The target is YojE, from Bacillaceae: MAGSFDEILEAYRQVWKNRPLLDKGKSPEEILKEAIMRELEDRNSHPRVRKSIPEKYLFATSRIIESDLSSSEKVVLIQLHIELASQLKNGTDAQG

The starting binder is a nanobody: EVQLVESGGGLVQAGGSLRLSCVASGIDVEDADLAWYRQPPGNERDWVATIEGDSTIYADSVKGRFTVSRDNAKNTLYLQMNSLEPEDTATYYCWDFDRDIWGQGTLVTVSS

The two are predicted to dock like this:
């Protein structure tokens, strides 16, 4: 078991290595989930040039697999990416 | 298309200063997590500095000499390099974490 969100966030920081992901009055869970969702949605890109969620998911999970994390850390992070990608799909399908 | 375009490189004497620019399109520099990397001749790319929101972090080799800043009106990231040493000779790149894209690079040569 990977443990608390403090531990999961610290593992995620090792995947990116030089990215602070600082707590600006947010919990570790909020910081981690917002970073992952922003990446999966390609939110920092202008809408016309955004990559799709499946493409971003492939990129993110490949980076996790190639990292120096333990197998249990990798599984926990990938599970979280699956859960958040599913939430994003459900949110976009709310009217359809 | 997301693009990053570096400029401002050149030849400078040791002890000198130089400011590099990275102009972005397709993303807003204000909202992006961005980094500077450098590639010395014949070597792999080395991390130099990261800016995330209001936070910056630096590699130990440049801390105290280099400063990252943004000009949101020009959609530009800057790297101010002071007290340059010959070891700082490299092609400098800016990089966007979320899109995993690089600029074309700008060459800095520091002569002794």
């Amino acid at each position: 078991m990977a443990g608390s969100f403090d531990e999961i966030l610290e593992a995620y920081r090792q995947v990116w290595k030089n990215r602070p992901l600082l707590d600006k009055g947010k919990s570790p869970e909020e910081i981690l989930k917002e970073a992952i969702m922003r990446e999966l949605e390609d939110r920092n890109s202008h809408p016309r040039v955004r990559k799709s969620i499946p493409e971003k998911y492939l990129f993110a999970t490949s980076r996790i697999i190639e990292s120096d994390l333990s197998s249990s850390e990798k599984v926990v992070l990938i599970q979280l990416h699956i859960e958040l990608a599913s939430q994003l799909k459900n949110g976009t399908d709310a009217q359809g | 298309e997301v693009q990053l375009v570096e400029s401002g490189g050149g030849l400078v004497q040791a002890g000198g200063s130089l400011r590099l620019s990275c102009v972005a399109s397709g993303i807003d520099v204000e909202d992006a997590d961005l980094a500077w990397y450098r590639q010395p001749p014949g070597n792999e790319r080395d991390w130099v500095a990261t800016i995330e929101g209001d936070s910056t972090i630096y590699a130990d080799s440049v801390k105290g000499r280099f400063t990252v800043s943004r000009d949101n009106a020009k959609n530009t990231l800057y790297l101010q390099m002071n007290s340059l040493e010959p070891e700082d000779t490299a092609t400098y790149y800016c990089w966007d974490f979320d899109r995993d894209i690089w600029g074309q690079g700008t060459l800095v040569t520091v002569s002794s």

At the site, the target offers a loop with Trp16 and Asn18 through Leu22, and another running from Asp42 to His46. Its helices add Arg38, Glu39, Arg48, Val49, Lys56 and Arg63. Every edit is in the binder, and numbering runs sequentially along each chain, not by an antibody scheme. All structures and binding effects here are predictions, not laboratory observations.

What happens if we change aspartate 31 to serine in CDR1 and phenylalanine 97 to glutamate in CDR3? The mutant ranks lower than the start. A negative charge moves between loops and a ring is lost, but neither design has a reliable placement on the target, so contacts cannot explain the result.

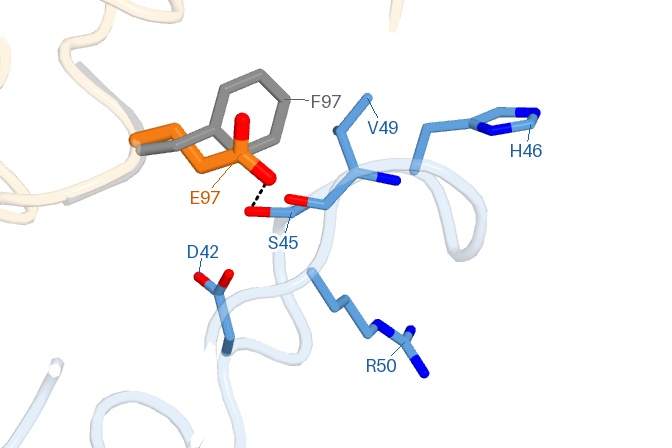
Phenylalanine 97 to glutamate near target Asp42, His46 and Arg50, with the designs superimposed, the old side chain gray, the new one orange and target residues blue. Only one of the repeated predictions is pictured each time, with dashes for its possible hydrogen bonds; the description keeps to bonds found in a majority of the models.

How about glycine 26 to arginine in CDR1, with phenylalanine 97 to alanine? The calculation disfavors this pair relative to the start. One loop gains a long, positive side chain and the other loses bulk, while the binder's position remains uncertain.

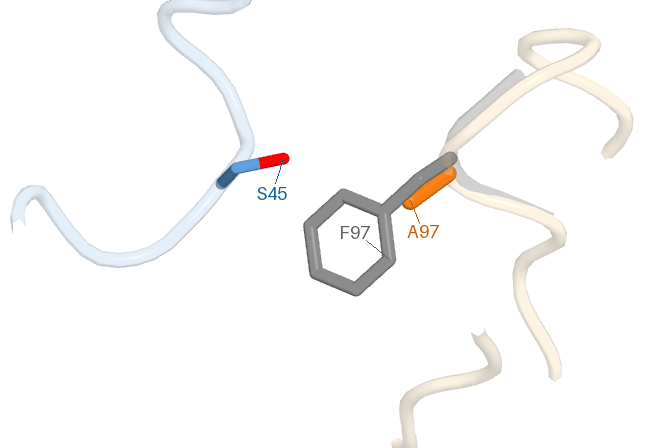
Phenylalanine 97 to alanine, overlaid beside target Ser45.

Suppose both edits fall in CDR3: what do phenylalanine 97 to leucine and arginine 99 to glutamine do? The mutant scores below the start. Leucine stays hydrophobic and glutamine removes a charge, but there is no dependable interface to interpret.

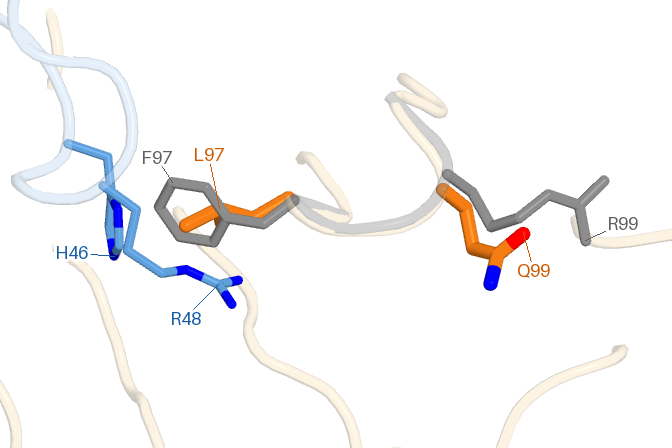
Phenylalanine 97 to leucine and arginine 99 to glutamine, overlaid near target His46 and Arg48.

And in CDR2, what comes of glutamate 52 to methionine with aspartate 54 to glutamine? Against the start, the predicted effect is negative. Removing acids might be costly near an arginine-rich site, though without a trustworthy complex that is only a guess.

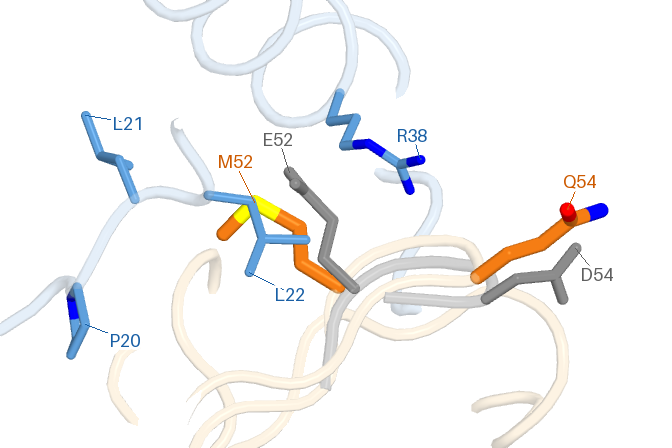
Glutamate 52 to methionine and aspartate 54 to glutamine, overlaid near target Pro20, Leu21, Leu22 and Arg38.

What would you expect from glycine 26 to tyrosine and aspartate 28 to phenylalanine, both in CDR1? The modelled interaction gets much stronger, and this mutant becomes the running best.

The binder now has a well-defined placement. Its Tyr26 makes a backbone-to-backbone hydrogen bond with target His46 and rests against His46 and Val49. Its Phe28 pairs backbones with target Asn44 and lies along Asn44, Ser45 and His46. The rings plausibly cover this loop while the main chains fix the alignment, but we cannot divide the credit between the edits.

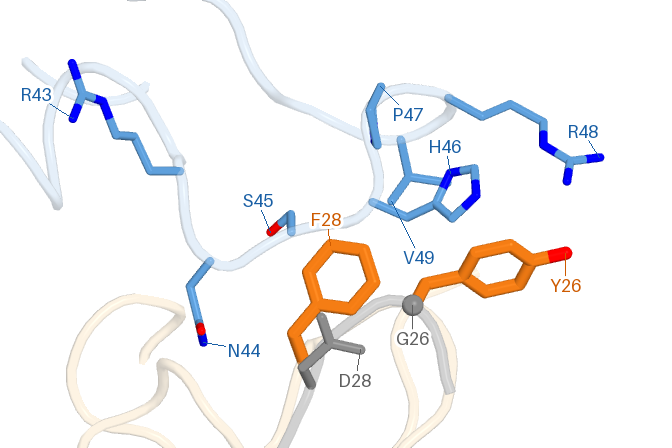
Glycine 26 to tyrosine and aspartate 28 to phenylalanine along target Arg43 through Val49.

From there, how does aspartate 31 to leucine fare alongside aspartate 96 to threonine in CDR3? The mutant ranks lower than the running best. Binder Asp31 only grazes target Arg38 and Asn44, whereas leucine settles against Asn44. Binder Thr96 gives up the aspartate's faint contact with that same asparagine.

Elsewhere, binder Asp100 gains a salt bridge to target Arg63, but target Arg19 loses its bridge to binder Asp98 and its packing with binder Asp33. Such losses may outweigh the gains.

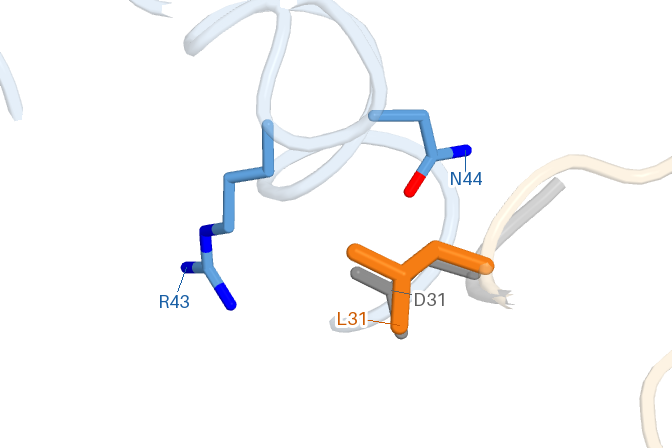
Aspartate 31 to leucine beside target Arg43 and Asn44.

What if we change phenylalanine 28 to glutamine and, in CDR3, aspartate 98 to glycine? The calculation strongly disfavors this mutant, which can no longer be placed reliably. In the running best, Phe28 covers target Asn44 through His46, and binder Asp98 forms salt bridges with target Arg19 and Arg38. Losing either side chain could matter, and glycine may also loosen CDR3.

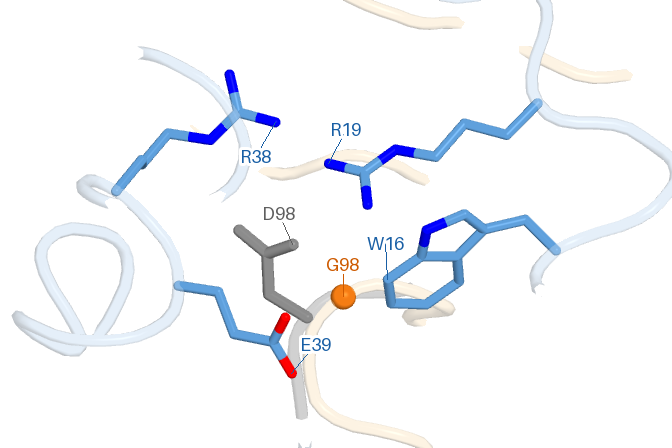
Aspartate 98 to glycine, overlaid among target Trp16, Arg19, Arg38 and Glu39.

Where does tyrosine 26 to glycine, with arginine 99 to asparagine, leave us? It scores below the running best. Binder Gly26 keeps the backbone bond to target His46 but has no side chain to lay on His46 and Val49. Binder Arg99 forms a salt bridge with target Asp42 and hydrogen bonds to Ser45 and the Val49 backbone, while the shorter, neutral asparagine only skims that area. Both losses probably contribute.

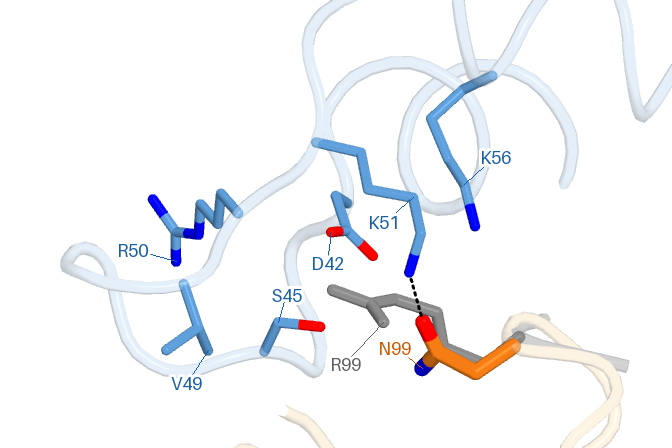
Arginine 99 to asparagine near target Asp42, Ser45, Val49, Lys51 and Lys56.

How does the complex respond to tyrosine 26 to tryptophan, plus isoleucine 57 to glutamate in CDR2? The modelled interaction gets much weaker, and the binding arrangement becomes uncertain. Tryptophan may be too bulky where tyrosine meets target His46 and Val49. Alternatively, a charge may be unwelcome where binder Ile57 touches the nonpolar ring of target Pro20.

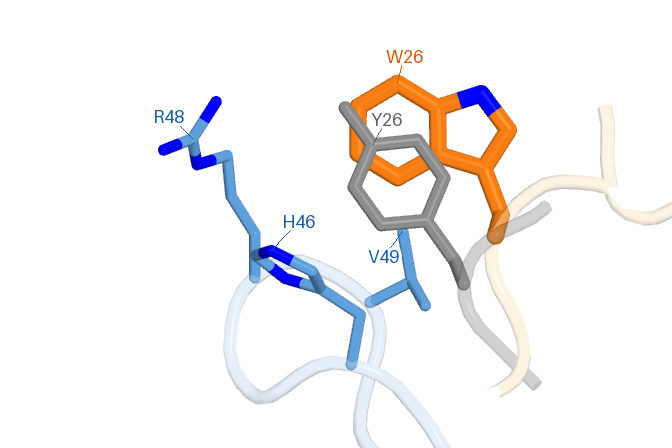
Tyrosine 26 to tryptophan beside target His46, Arg48 and Val49.

What do you make of glutamate 52 to leucine together with aspartate 98 to glutamate? This mutant ranks far lower than the running best and has no credible placement. Binder Glu52 hydrogen bonds to the backbone of target Leu21 and Leu22, which a leucine side chain cannot do. Binder Asp98 already sits near the like charge of target Glu39, and a longer acid might increase the repulsion. Neither cause is isolated.

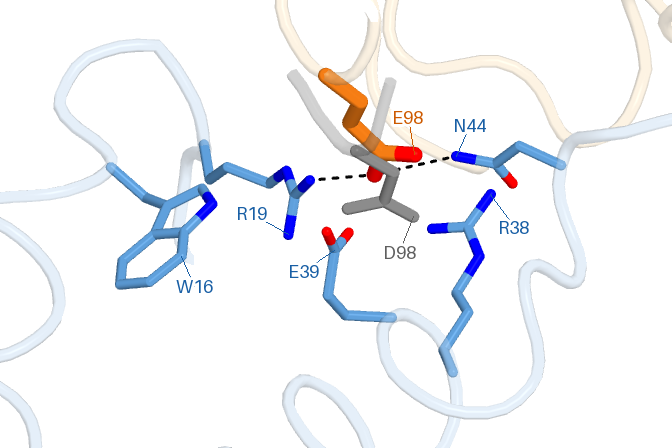
Aspartate 98 to glutamate among target Trp16, Arg19, Arg38 and Glu39.

Which way does tyrosine 26 to glutamine go, paired with aspartate 100 to tyrosine in CDR3? The predicted effect is negative. Binder Gln26 keeps the backbone bond to target His46 and the contact with Val49, but stops packing against the histidine. Binder Tyr100 reaches target Trp16 and Arg63, where the aspartate has no lasting partner, and binder Asp98 loses contact with target Glu39. Apparently the new packing does not make up for what is lost.

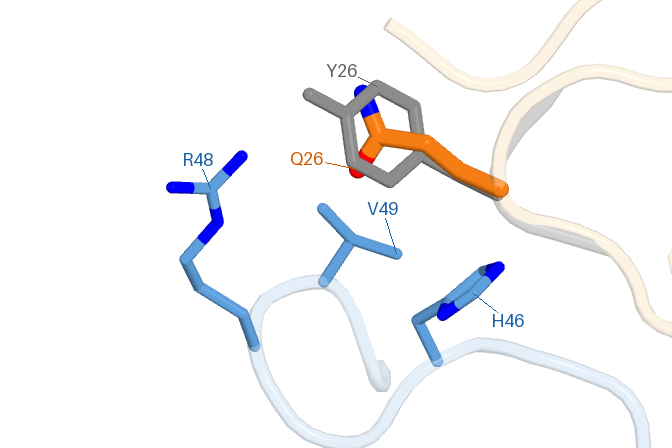
Tyrosine 26 to glutamine beside target His46, Arg48 and Val49.

What follows from alanine 32 to serine in CDR1 and arginine 99 to tryptophan? The mutant scores below the running best. Binder Ser32 hydrogen bonds to target Asn44, as alanine already does through its backbone. Binder Trp99 lies against target Asp42, Ser45 and Lys51 and hydrogen bonds to Asp42, but cannot form arginine's salt bridge. Together with the asparagine mutant, this suggests that positive charge matters here.

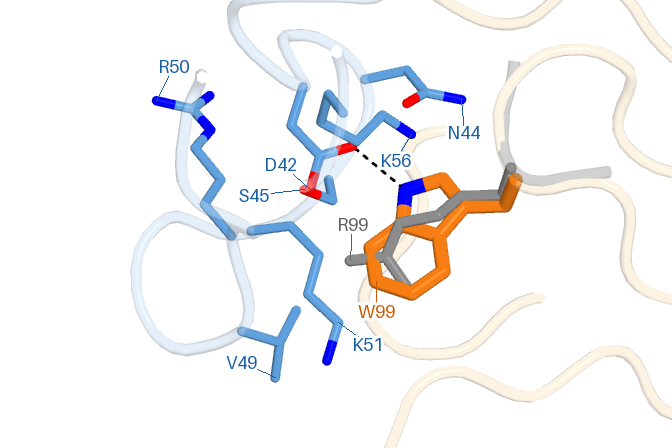
Arginine 99 to tryptophan near target Asp42, Ser45 and Lys51.

Now, what about aspartate 33 to glutamate in CDR1, with aspartate 98 to isoleucine? The calculation favors the pair, and both edits join the running best. Binder Glu33 retains the salt bridges to target Arg19 and Arg38. Binder Ile98 gives up the aspartate's bridges to those arginines, instead nestling against target Trp16, Arg19 and Glu39, with a backbone hydrogen bond to Arg63.

Binder Glu52 also gains a salt bridge to target Arg38, though it loses its bond to the Leu22 backbone. A reasonable reading is that other acids satisfy the arginines, freeing position 98 to bury hydrophobic surface and escape repulsion from target Glu39.

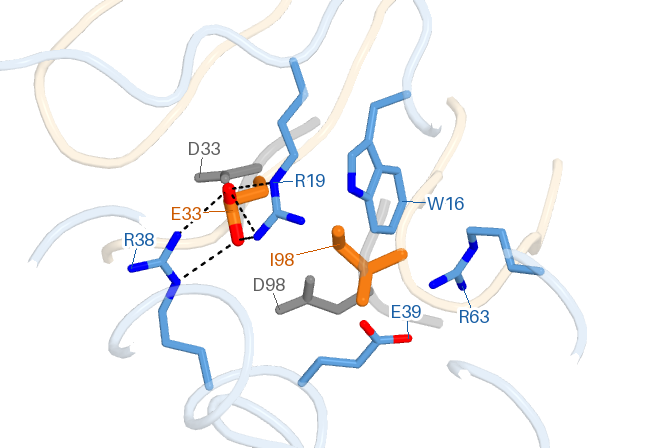
Aspartate 33 to glutamate and aspartate 98 to isoleucine among target Trp16, Arg19, Arg38, Glu39 and Arg63.

How would you rank tyrosine 26 to glycine with phenylalanine 97 to tryptophan? It scores far below the running best, with no settled position on the target. Glycine removes the ring that meets target His46 and Val49, and tryptophan may not fit where binder Phe97 lies against target Trp16 and Arg19. The earlier Gly26 mutant suffers less, hinting at a cost from tryptophan, but the backgrounds differ.

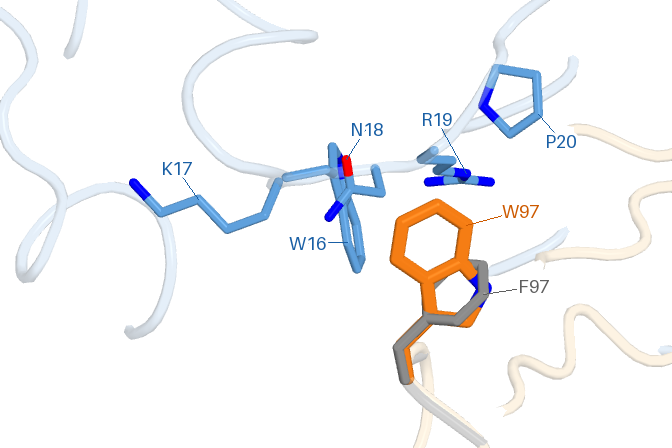
Phenylalanine 97 to tryptophan, overlaid near target Trp16 through Pro20.

What do neighboring CDR1 edits, tyrosine 26 to serine and isoleucine 27 to threonine, bring? The predicted effect is strongly negative. The original residues contact target Ser45, His46 and Val49, while neither small polar replacement holds a steady contact. The binder shifts, and its Phe28 loses both the backbone bond to target Asn44 and the packing on Asn44 and Ser45. Binder Val29, Ala32 and Glu33 pick up contacts with that asparagine, seemingly too little to compensate.

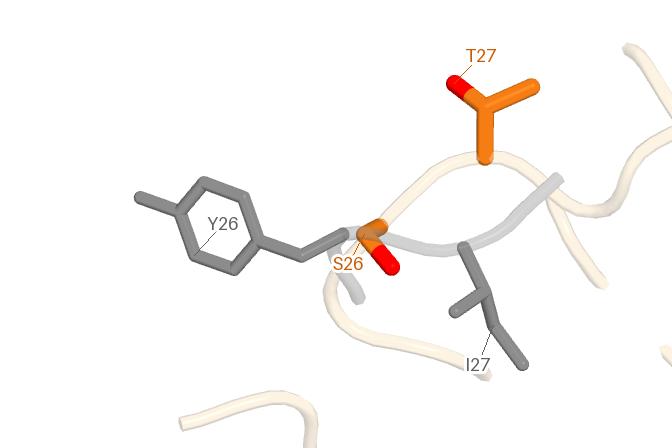
Tyrosine 26 to serine and isoleucine 27 to threonine, with the designs superimposed.

And serine 55 to valine in CDR2, with aspartate 100 to asparagine? The modelled interaction gets stronger, making this mutant the running best. Binder position 55 trades a hydrogen bond to target Lys24 for packing against Pro20 and Leu22, a nonpolar patch suited to valine. Binder Asp100 only brushes target Phe59, and asparagine has no persistent contact. Elsewhere, binder Ile98 stops touching target Arg19. The contacts point toward valine as the cause, though removing a charge could also help.

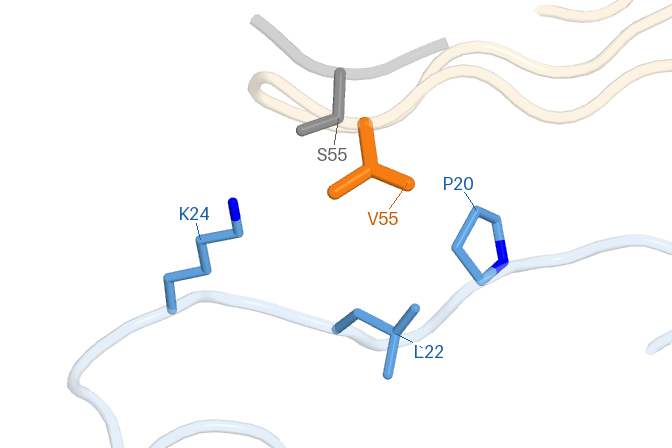
Serine 55 to valine near target Pro20, Leu22 and Lys24.

That mutant is the overall best and ranks far higher than the start, carrying Tyr26, Phe28, Glu33, Val55, Ile98 and Asn100: EVQLVESGGGLVQAGGSLRLSCVASYIFVEDAELAWYRQPPGNERDWVATIEGDVTIYADSVKGRFTVSRDNAKNTLYLQMNSLEPEDTATYYCWDFIRNIWGQGTLVTVSS

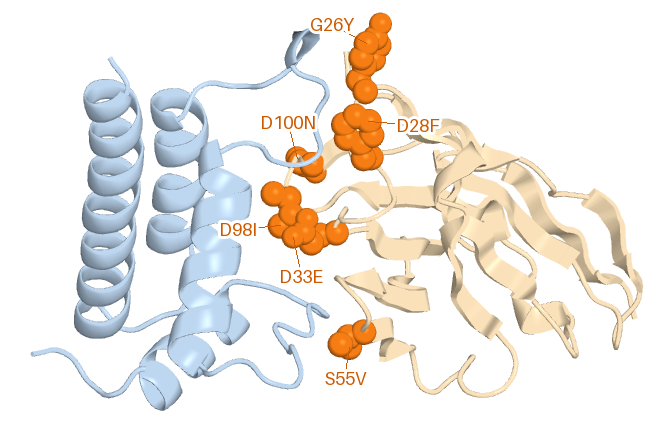
The whole final complex, with the target pale blue, the binder pale orange and side chains that differ from the start as orange spheres.

So what does YojE want from a binder? The predictions favor aromatic side chains at binder positions 26 and 28, with Ile27 between them, covering target Asn44 through His46 and pairing with that backbone. They favor acids at binder positions 33 and 52 facing target Arg19 and Arg38, and arginine at 99 facing target Asp42. They also favor hydrophobic packing, with binder Phe97 and Ile98 against target Trp16, and binder Val55 and Ile57 around target Pro20. Binder Trp47 and Thr50 add contacts with target Asn18.

Because the edits come in pairs, the cautions are inferences. The predictions argue against replacing the binder's Tyr26, Phe28 or Phe97, even with tryptophan at 26 or 97, against removing the charge at 52 or 99, and against placing an acid at 57, or an acid or glycine at 98.